# Mutating a nanobody against a gamma-glutamylcyclotransferase-like protein

The residue to find first on this gamma-glutamylcyclotransferase-like protein is a loop arginine, a positive charge in a site that also offers tyrosines, helical leucines and an acidic stretch. The binder is a 116-residue nanobody. All structures and outcomes here are computed, and no affinity is measured.

Target sequence: MPAAGENLPVFVYGTLRRGEKNYPRYLRGRTLREVPASVAGTLYLAAEGGYPYLLAEGDGGRVVGELMYLDPACYGEVLRSLDLLEEYDSAAEGESVYLRRRGTVRVEGEGPVSAWIYYWNGPGDAGRHIVGGDFSNR

Starting nanobody: QVQLVESGGGLVQPRGSLRLSCAASGFKFPPIAMSWYRQAPGKEREMVSTIEILSGSTNYSDSVKGRFTISRDNAKNTVYLHMNSLKPEDTAVYYCNAERKHGSPWGQGTQVTVSS

In silico complex, binder last:
Amino acid sequence: MPAAGENLPVFVYGTLRRGEKNYPRYLRGRTLREVPASVAGTLYLAAEGGYPYLLAEGDGGRVVGELMYLDPACYGEVLRSLDLLEEYDSAAEGESVYLRRRGTVRVEGEGPVSAWIYYWNGPGDAGRHIVGGDFSNR
Amino acid sequence: QVQLVESGGGLVQPRGSLRLSCAASGFKFPPIAMSWYRQAPGKEREMVSTIEILSGSTNYSDSVKGRFTISRDNAKNTVYLHMNSLKPEDTAVYYCNAERKHGSPWGQGTQVTVSS
């Protein structure tokens, strides 16, 4: 569940980034601000399906993405659609494919920003490490 | 383990009608969208129709607009393709696809043949 009284932005690092396949359906026209950002972690490309996944643990790497400030008028609707895409259910976290967590992202020229981040909840053996942490350079 | 099973294909006369069904099982979370694709011999698989599960929004390729209708059962595990005014050009194997971020499964397909 989201924090009471807070509409956190969403950090995206894969298919929801501008120019990627899920951006038009889920985010286009539904954000007030979209800015480059990064988060601590390690990015992998799944062996099948072409999607990335993020692990919080790593050796100090950073993952490149965008911070999406959702339009308050559609915040809940959009966040529910993102949870559906990521197969996250706060009432059944053990069965969720990704976990939505509050985390800290870095935005150039700003202090740390709290955001929603989707982390992989499956086996950690994974696919190919995306060196540099940038899905656009996969 | 998720599975999609299509049914309802067959041989039909031009200007005839068919209803295809796609039964979904094993999904712990509803898919984002359910789609029908088709593939004629020697051609690439092409999108026919899509329905977004959350919104109910539908979309159709130009070649089928006005003739085909996608719908879902309010029991929520079956999607239909209602095909009317069928043409020989509609002859293909029709596939159901469930859009998910991680593993968008396909059914095995059902053959639709429109004879002259």

Numbering runs sequentially along each chain, with no antibody scheme. At the start, binder E52 in CDR2 and E99 in CDR3 form salt bridges with that arginine, target R25. CDR1 lies against target L84 and L85, while binder R100 and K101 pair with target E87 and E86, respectively. Every mutation is in the binder, and each variant is built on and compared with the running best.

## CDR1 and the leucine patch

Given P31→D, I32→Y and H102→Y, the model expects much weaker binding. Before the change, binder I32 sits against target Y26, L84 and L85, binder H102 meets target Y51 and V97, and binder P31 has no stable partner. The variant cannot be placed reliably. The larger tyrosines may crowd these surfaces, but no single mutation can be blamed.

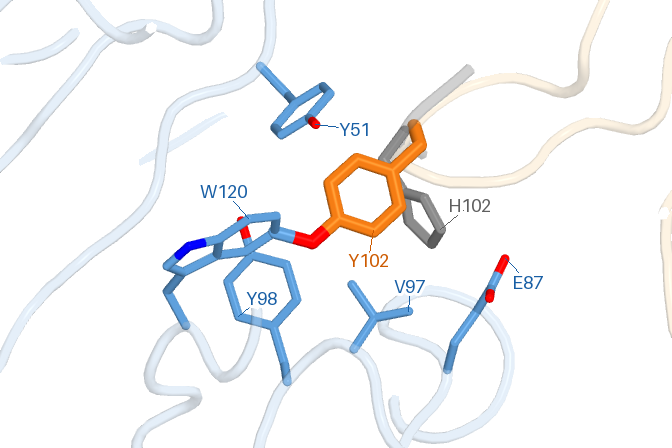
H102→Y, with the old side chain in gray, the new one in orange, and target Y51, E87, V97, Y98 and W120 in blue. Throughout, dashed lines are the polar contacts of just the one model drawn; the discussion ignores those that don't recur across predictions.

For P31→A alone, the predicted consequence is a loss in complex formation. The proline makes no lasting contact, so contacts don't explain why the alanine variant lacks a dependable pose. Proline restricts the backbone and may help shape CDR1 for its neighbors.

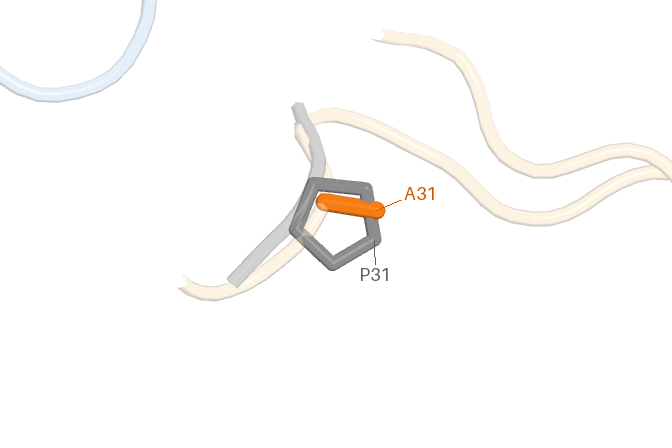
P31→A, with no target residue near enough to draw.

When P30→R, I32→L and E52→Y are modeled, the complex is destabilized and its geometry becomes uncertain. Binder P30 and I32 originally share target L84, and binder E52 pairs with target R25. A charge beside a leucine, altered branching and a bulky ring replacing an acid are all plausible costs, but they arrive together.

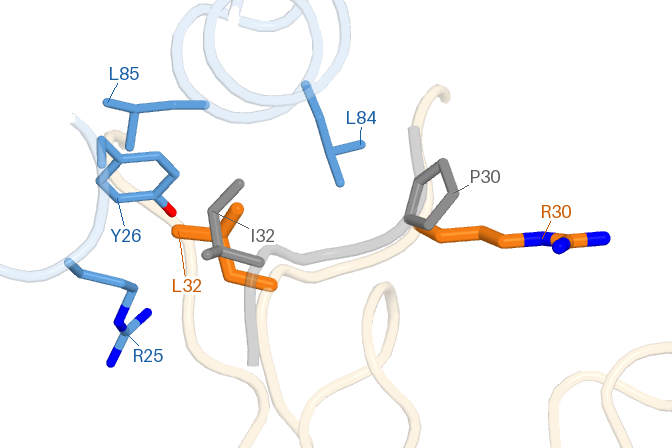
I32→L and P30→R beside target R25, Y26, L84 and L85.

## The charged contacts of CDR3 and CDR2

The R100→A, G103→F variant's engagement with the target is predicted to fade sharply. Alanine cannot keep the salt bridge from binder R100 to target E87, and phenylalanine adds bulk where a glycine without steady contacts may let CDR3 turn. Either could explain why no convincing pose emerges.

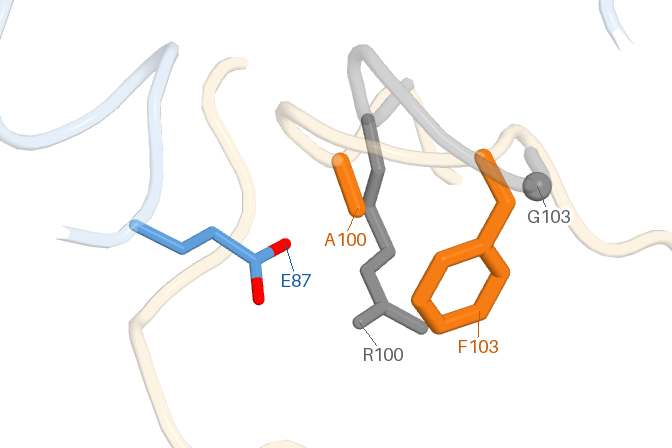
G103→F and R100→A near target E87, with the variant overlaid on the earlier design's pose.

If E99→Q goes ahead, the running best is expected to remain the better binder. Glutamine is about the size of glutamate but cannot form its salt bridge with target R25, and the variant has no reliable placement. That suggests the charge itself matters here.

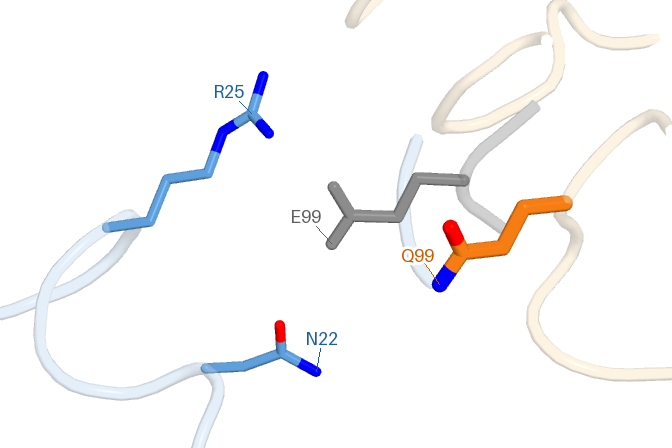
E99→Q beside target N22 and R25.

With E52→G in place, the target is predicted to be engaged better than by the running best. Glycine gives up the salt bridge with target R25 and finds no new partner, while binder E99 gains packing against target Y51. A small repositioning may outweigh the lost pair. E52→G is carried forward.

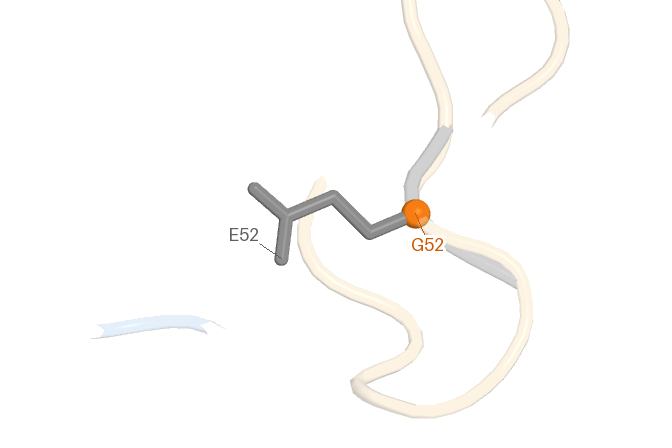
E52→G, with the old binder overlaid on the new pose and no target residue near enough to draw.

Given G52→E, L54→F and S55→T, the model expects improved binding. The restored glutamate packs and pairs with target R25, binder position 54 moves from target L84 to Y26, and binder T55 only grazes target R25, where the serine rested. Binder I32 and E99 lose their packing against target Y51. Aromatic contact may help, though it isn't isolated, and glutamate at 52 is evidently acceptable in this setting. All three mutations enter the running best.

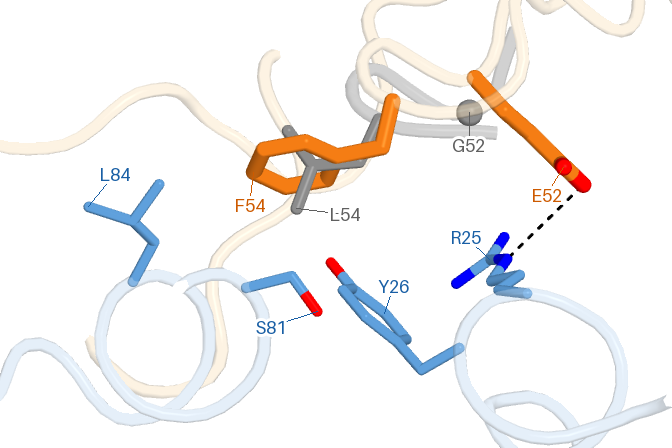
L54→F and G52→E with target R25, Y26, S81 and L84.

For I32→V with E99→F, the computed consequence is a large loss in complex formation. In the running best, binder I32 touches target R25 and L85, while binder E99 bridges to target K21 and R25 and hydrogen bonds to target Y51. Phenylalanine can make none of those polar bonds, and valine has less reach than isoleucine. Both may contribute to the unresolved pose.

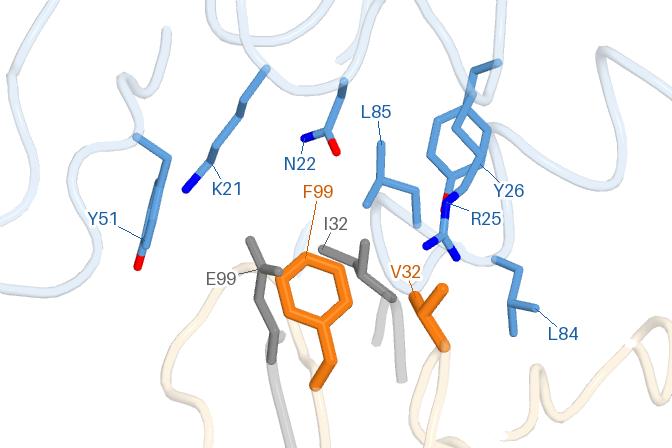
I32→V and E99→F among target K21, R25, Y26, Y51, L84 and L85.

When E99→Q, K101→Y and H102→Y are modeled, the complex is strongly destabilized, leaving no trustworthy pose. Binder K101 normally lies along target Y51, L85 and Y98 and pairs with target E86, which suits lysine's greasy stem and charged tip. Binder H102 rests on target V97. E99→Q is already unfavorable alone in the starting design, so the tyrosines' share is uncertain.

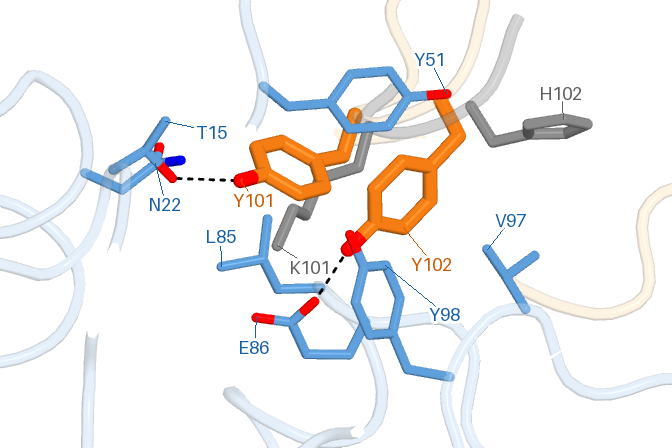
K101→Y and H102→Y among target Y51, L85, E86, V97 and Y98.

## In and around the contact loops

The I53→G variant's engagement is predicted to fall steeply. Binder I53 has no persistent target contact and the variant cannot be positioned with confidence, so contacts offer no explanation. In this sequence background, the isoleucine may support the shape of CDR2.

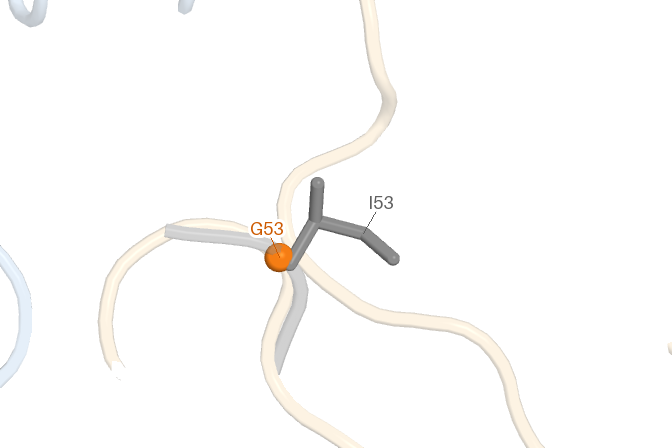
I53→G overlaid on the earlier design's pose, with no target residue near enough to draw.

If M34→V goes ahead, the running best is roughly matched in predicted binding. Neither side chain makes steady contact with the target from this position at the end of CDR1, which fits a neutral result. The running best stays as it is.

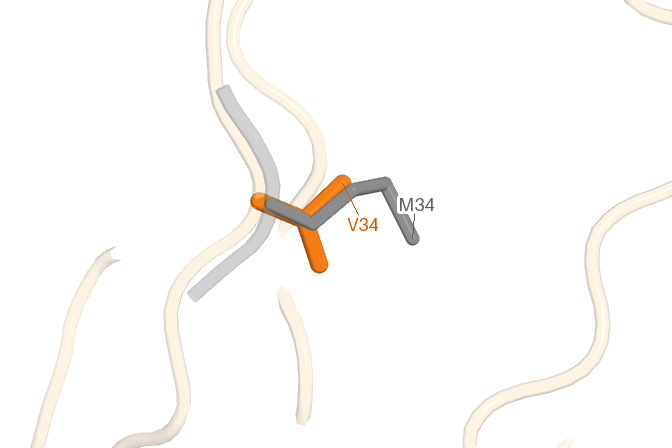
M34→V, with no target residue within drawing range.

With P30→F, R100→V and S104→Y in place, modeled engagement is far worse than for the running best. The mutations replace the proline against target L84, remove the charge facing target E87, and enlarge a CDR3 serine that has no regular partner. No clear pose results. As with R100→A, the missing salt bridge is a suspect, but other mutations again accompany it.

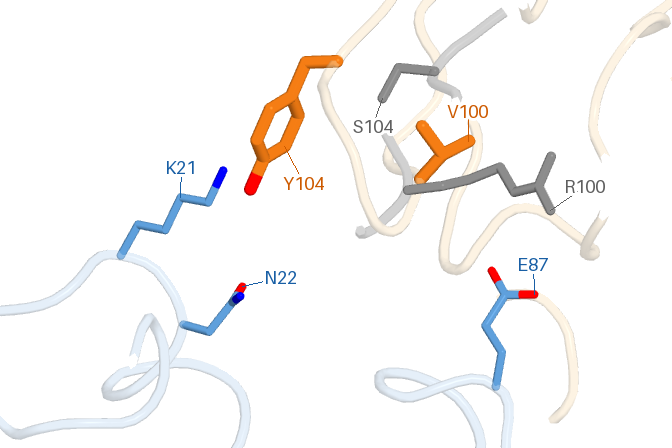
R100→V and S104→Y with target K21, N22 and E87.

Given F54→V, the model expects essentially unaltered binding. Valine still leans on target Y26, and binder I32 regains contact with target Y51. A smaller hydrophobic side chain apparently suffices in this background, so the ring is not essential. The running best keeps F54.

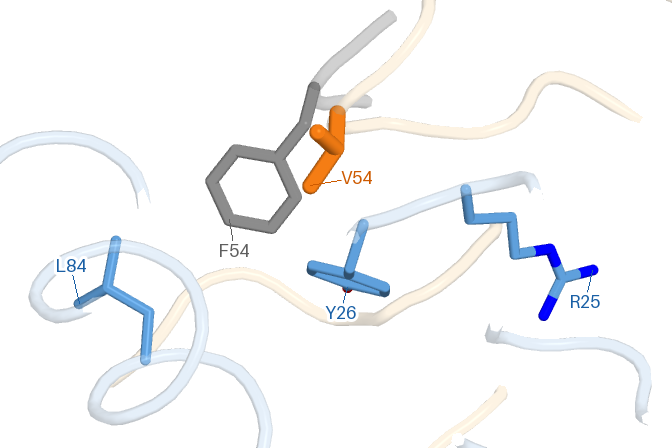
F54→V beside target R25, Y26 and L84.

For M34→V and I53→G together, the predicted consequence is a large gain in complex formation. Neither position holds a target contact before or after, but the interface shifts. Binder I32 picks up target Y51 and binder F54 reaches target V78, while binder K28 loses its salt bridge with target E95 and binder F29 leaves target E87 and Y88.

Separately, on the same background, one mutation is neutral and the other very unfavorable, so the gain belongs to the pair. Perhaps shrinking both lets CDR1 and CDR2 settle together in a way neither permits alone. Both are carried forward.

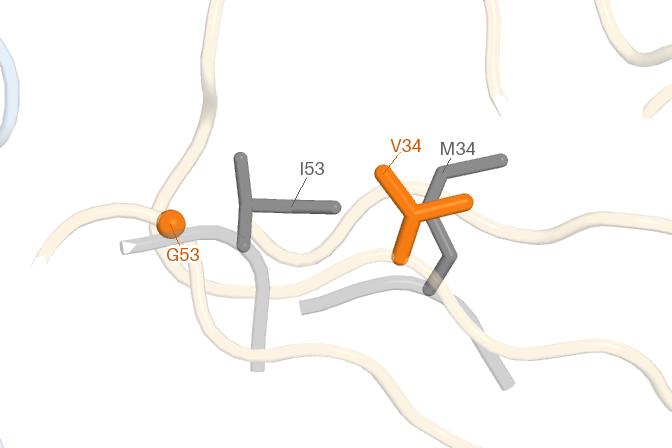
M34→V and I53→G, with no target residue close enough to show.

## The helical face and the acidic stretch

When T55→Q is modeled, the complex is greatly destabilized. Binder T55 only brushes target R25 and R30. The longer glutamine hydrogen bonds to target E77, but binder F54 comes away from target Y26, R30 and V78. The new bond seems a poor trade for that packing.

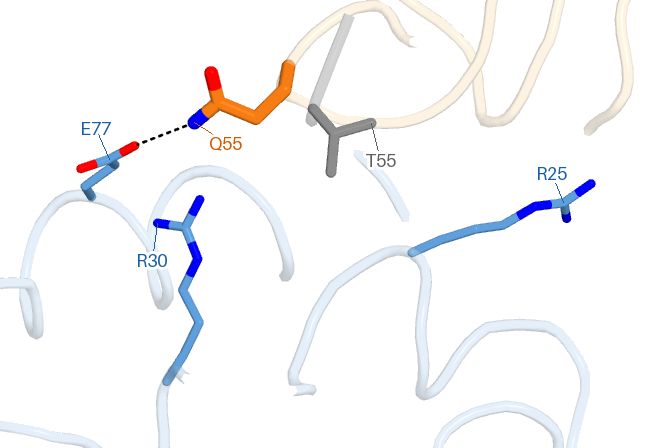
T55→Q with target R25, R30 and E77.

The I32→L, H102→A variant's engagement is expected to weaken greatly. In the running best, binder I32 fits against target R25, Y51 and L85, and binder H102 against target W120. Leucine moves the branch point and alanine removes the ring. Either may spoil the fit, but without a credible pose their effects remain unclear.

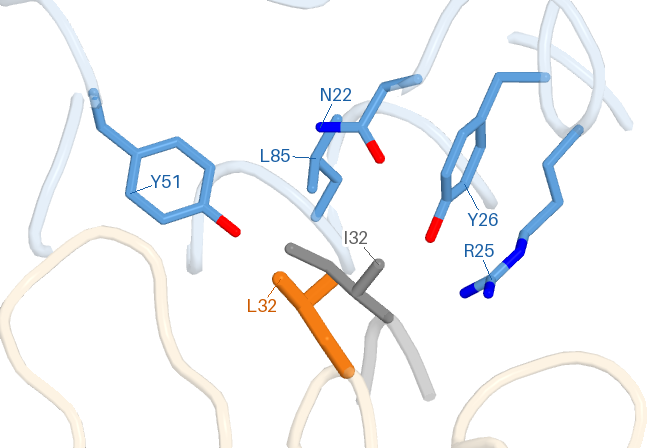
I32→L among target N22, R25, Y26, Y51 and L85.

If F29→M, R100→K and K101→I go ahead, the running best is predicted to be by far the better binder. Binder K100 preserves the salt bridge with target E87. Binder I101 keeps target Y51 and Y98 but loses target L85 and the pairing with target E86. Methionine drops binder F29's light touch on target L84, and binder K28 stops packing against target D89. Losing lysine 101 is a plausible cause, though it isn't tested alone.

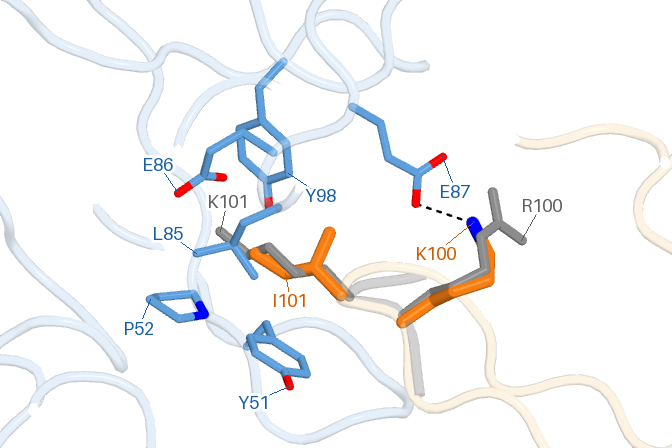
K101→I and R100→K with target Y51, L85, E86, E87 and Y98.

## What the site wants from a binder

The overall best design carries M34→V, I53→G, L54→F and S55→T, with position 52 back to glutamate. It is predicted to bind far better than the start, and its interface is modeled with confidence.

Final nanobody: QVQLVESGGGLVQPRGSLRLSCAASGFKFPPIAVSWYRQAPGKEREMVSTIEGFTGSTNYSDSVKGRFTISRDNAKNTVYLHMNSLKPEDTAVYYCNAERKHGSPWGQGTQVTVSS

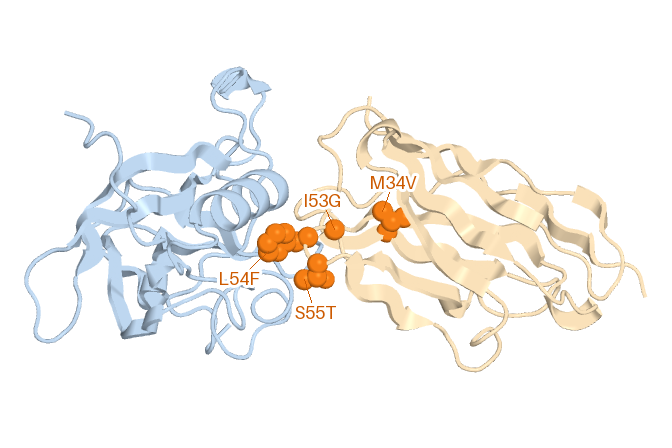
The whole final complex, with the target in pale blue, the binder in pale orange and the side chains that differ from the start as orange spheres.

The predictions favor matching charges on both sides of the site. An acid at binder 99 meets target K21, R25 and Y51, while the acid at binder 52, also facing target R25, is more negotiable. Target E87 is matched by a positive residue at binder 100. Lysine at binder 101 both pairs with target E86 and lies along target Y51, L85 and Y98, and binder K28 adds a salt bridge with target D89.

For packing, they favor isoleucine at binder 32 against target R25, Y51 and L85, a hydrophobic residue at binder 54 against target Y26 and the nearby helix, and histidine at binder 102 against target W120. The evidence for binder 32, 100, 101 and 102 comes only from combined mutations.

The predictions argue against neutralizing the CDR3 charges, replacing binder P31, or gaining a hydrogen bond at binder 55 at the expense of neighboring packing. They also reward attention to residues without target contacts, since glycine at binder 53 is favored only alongside valine at 34.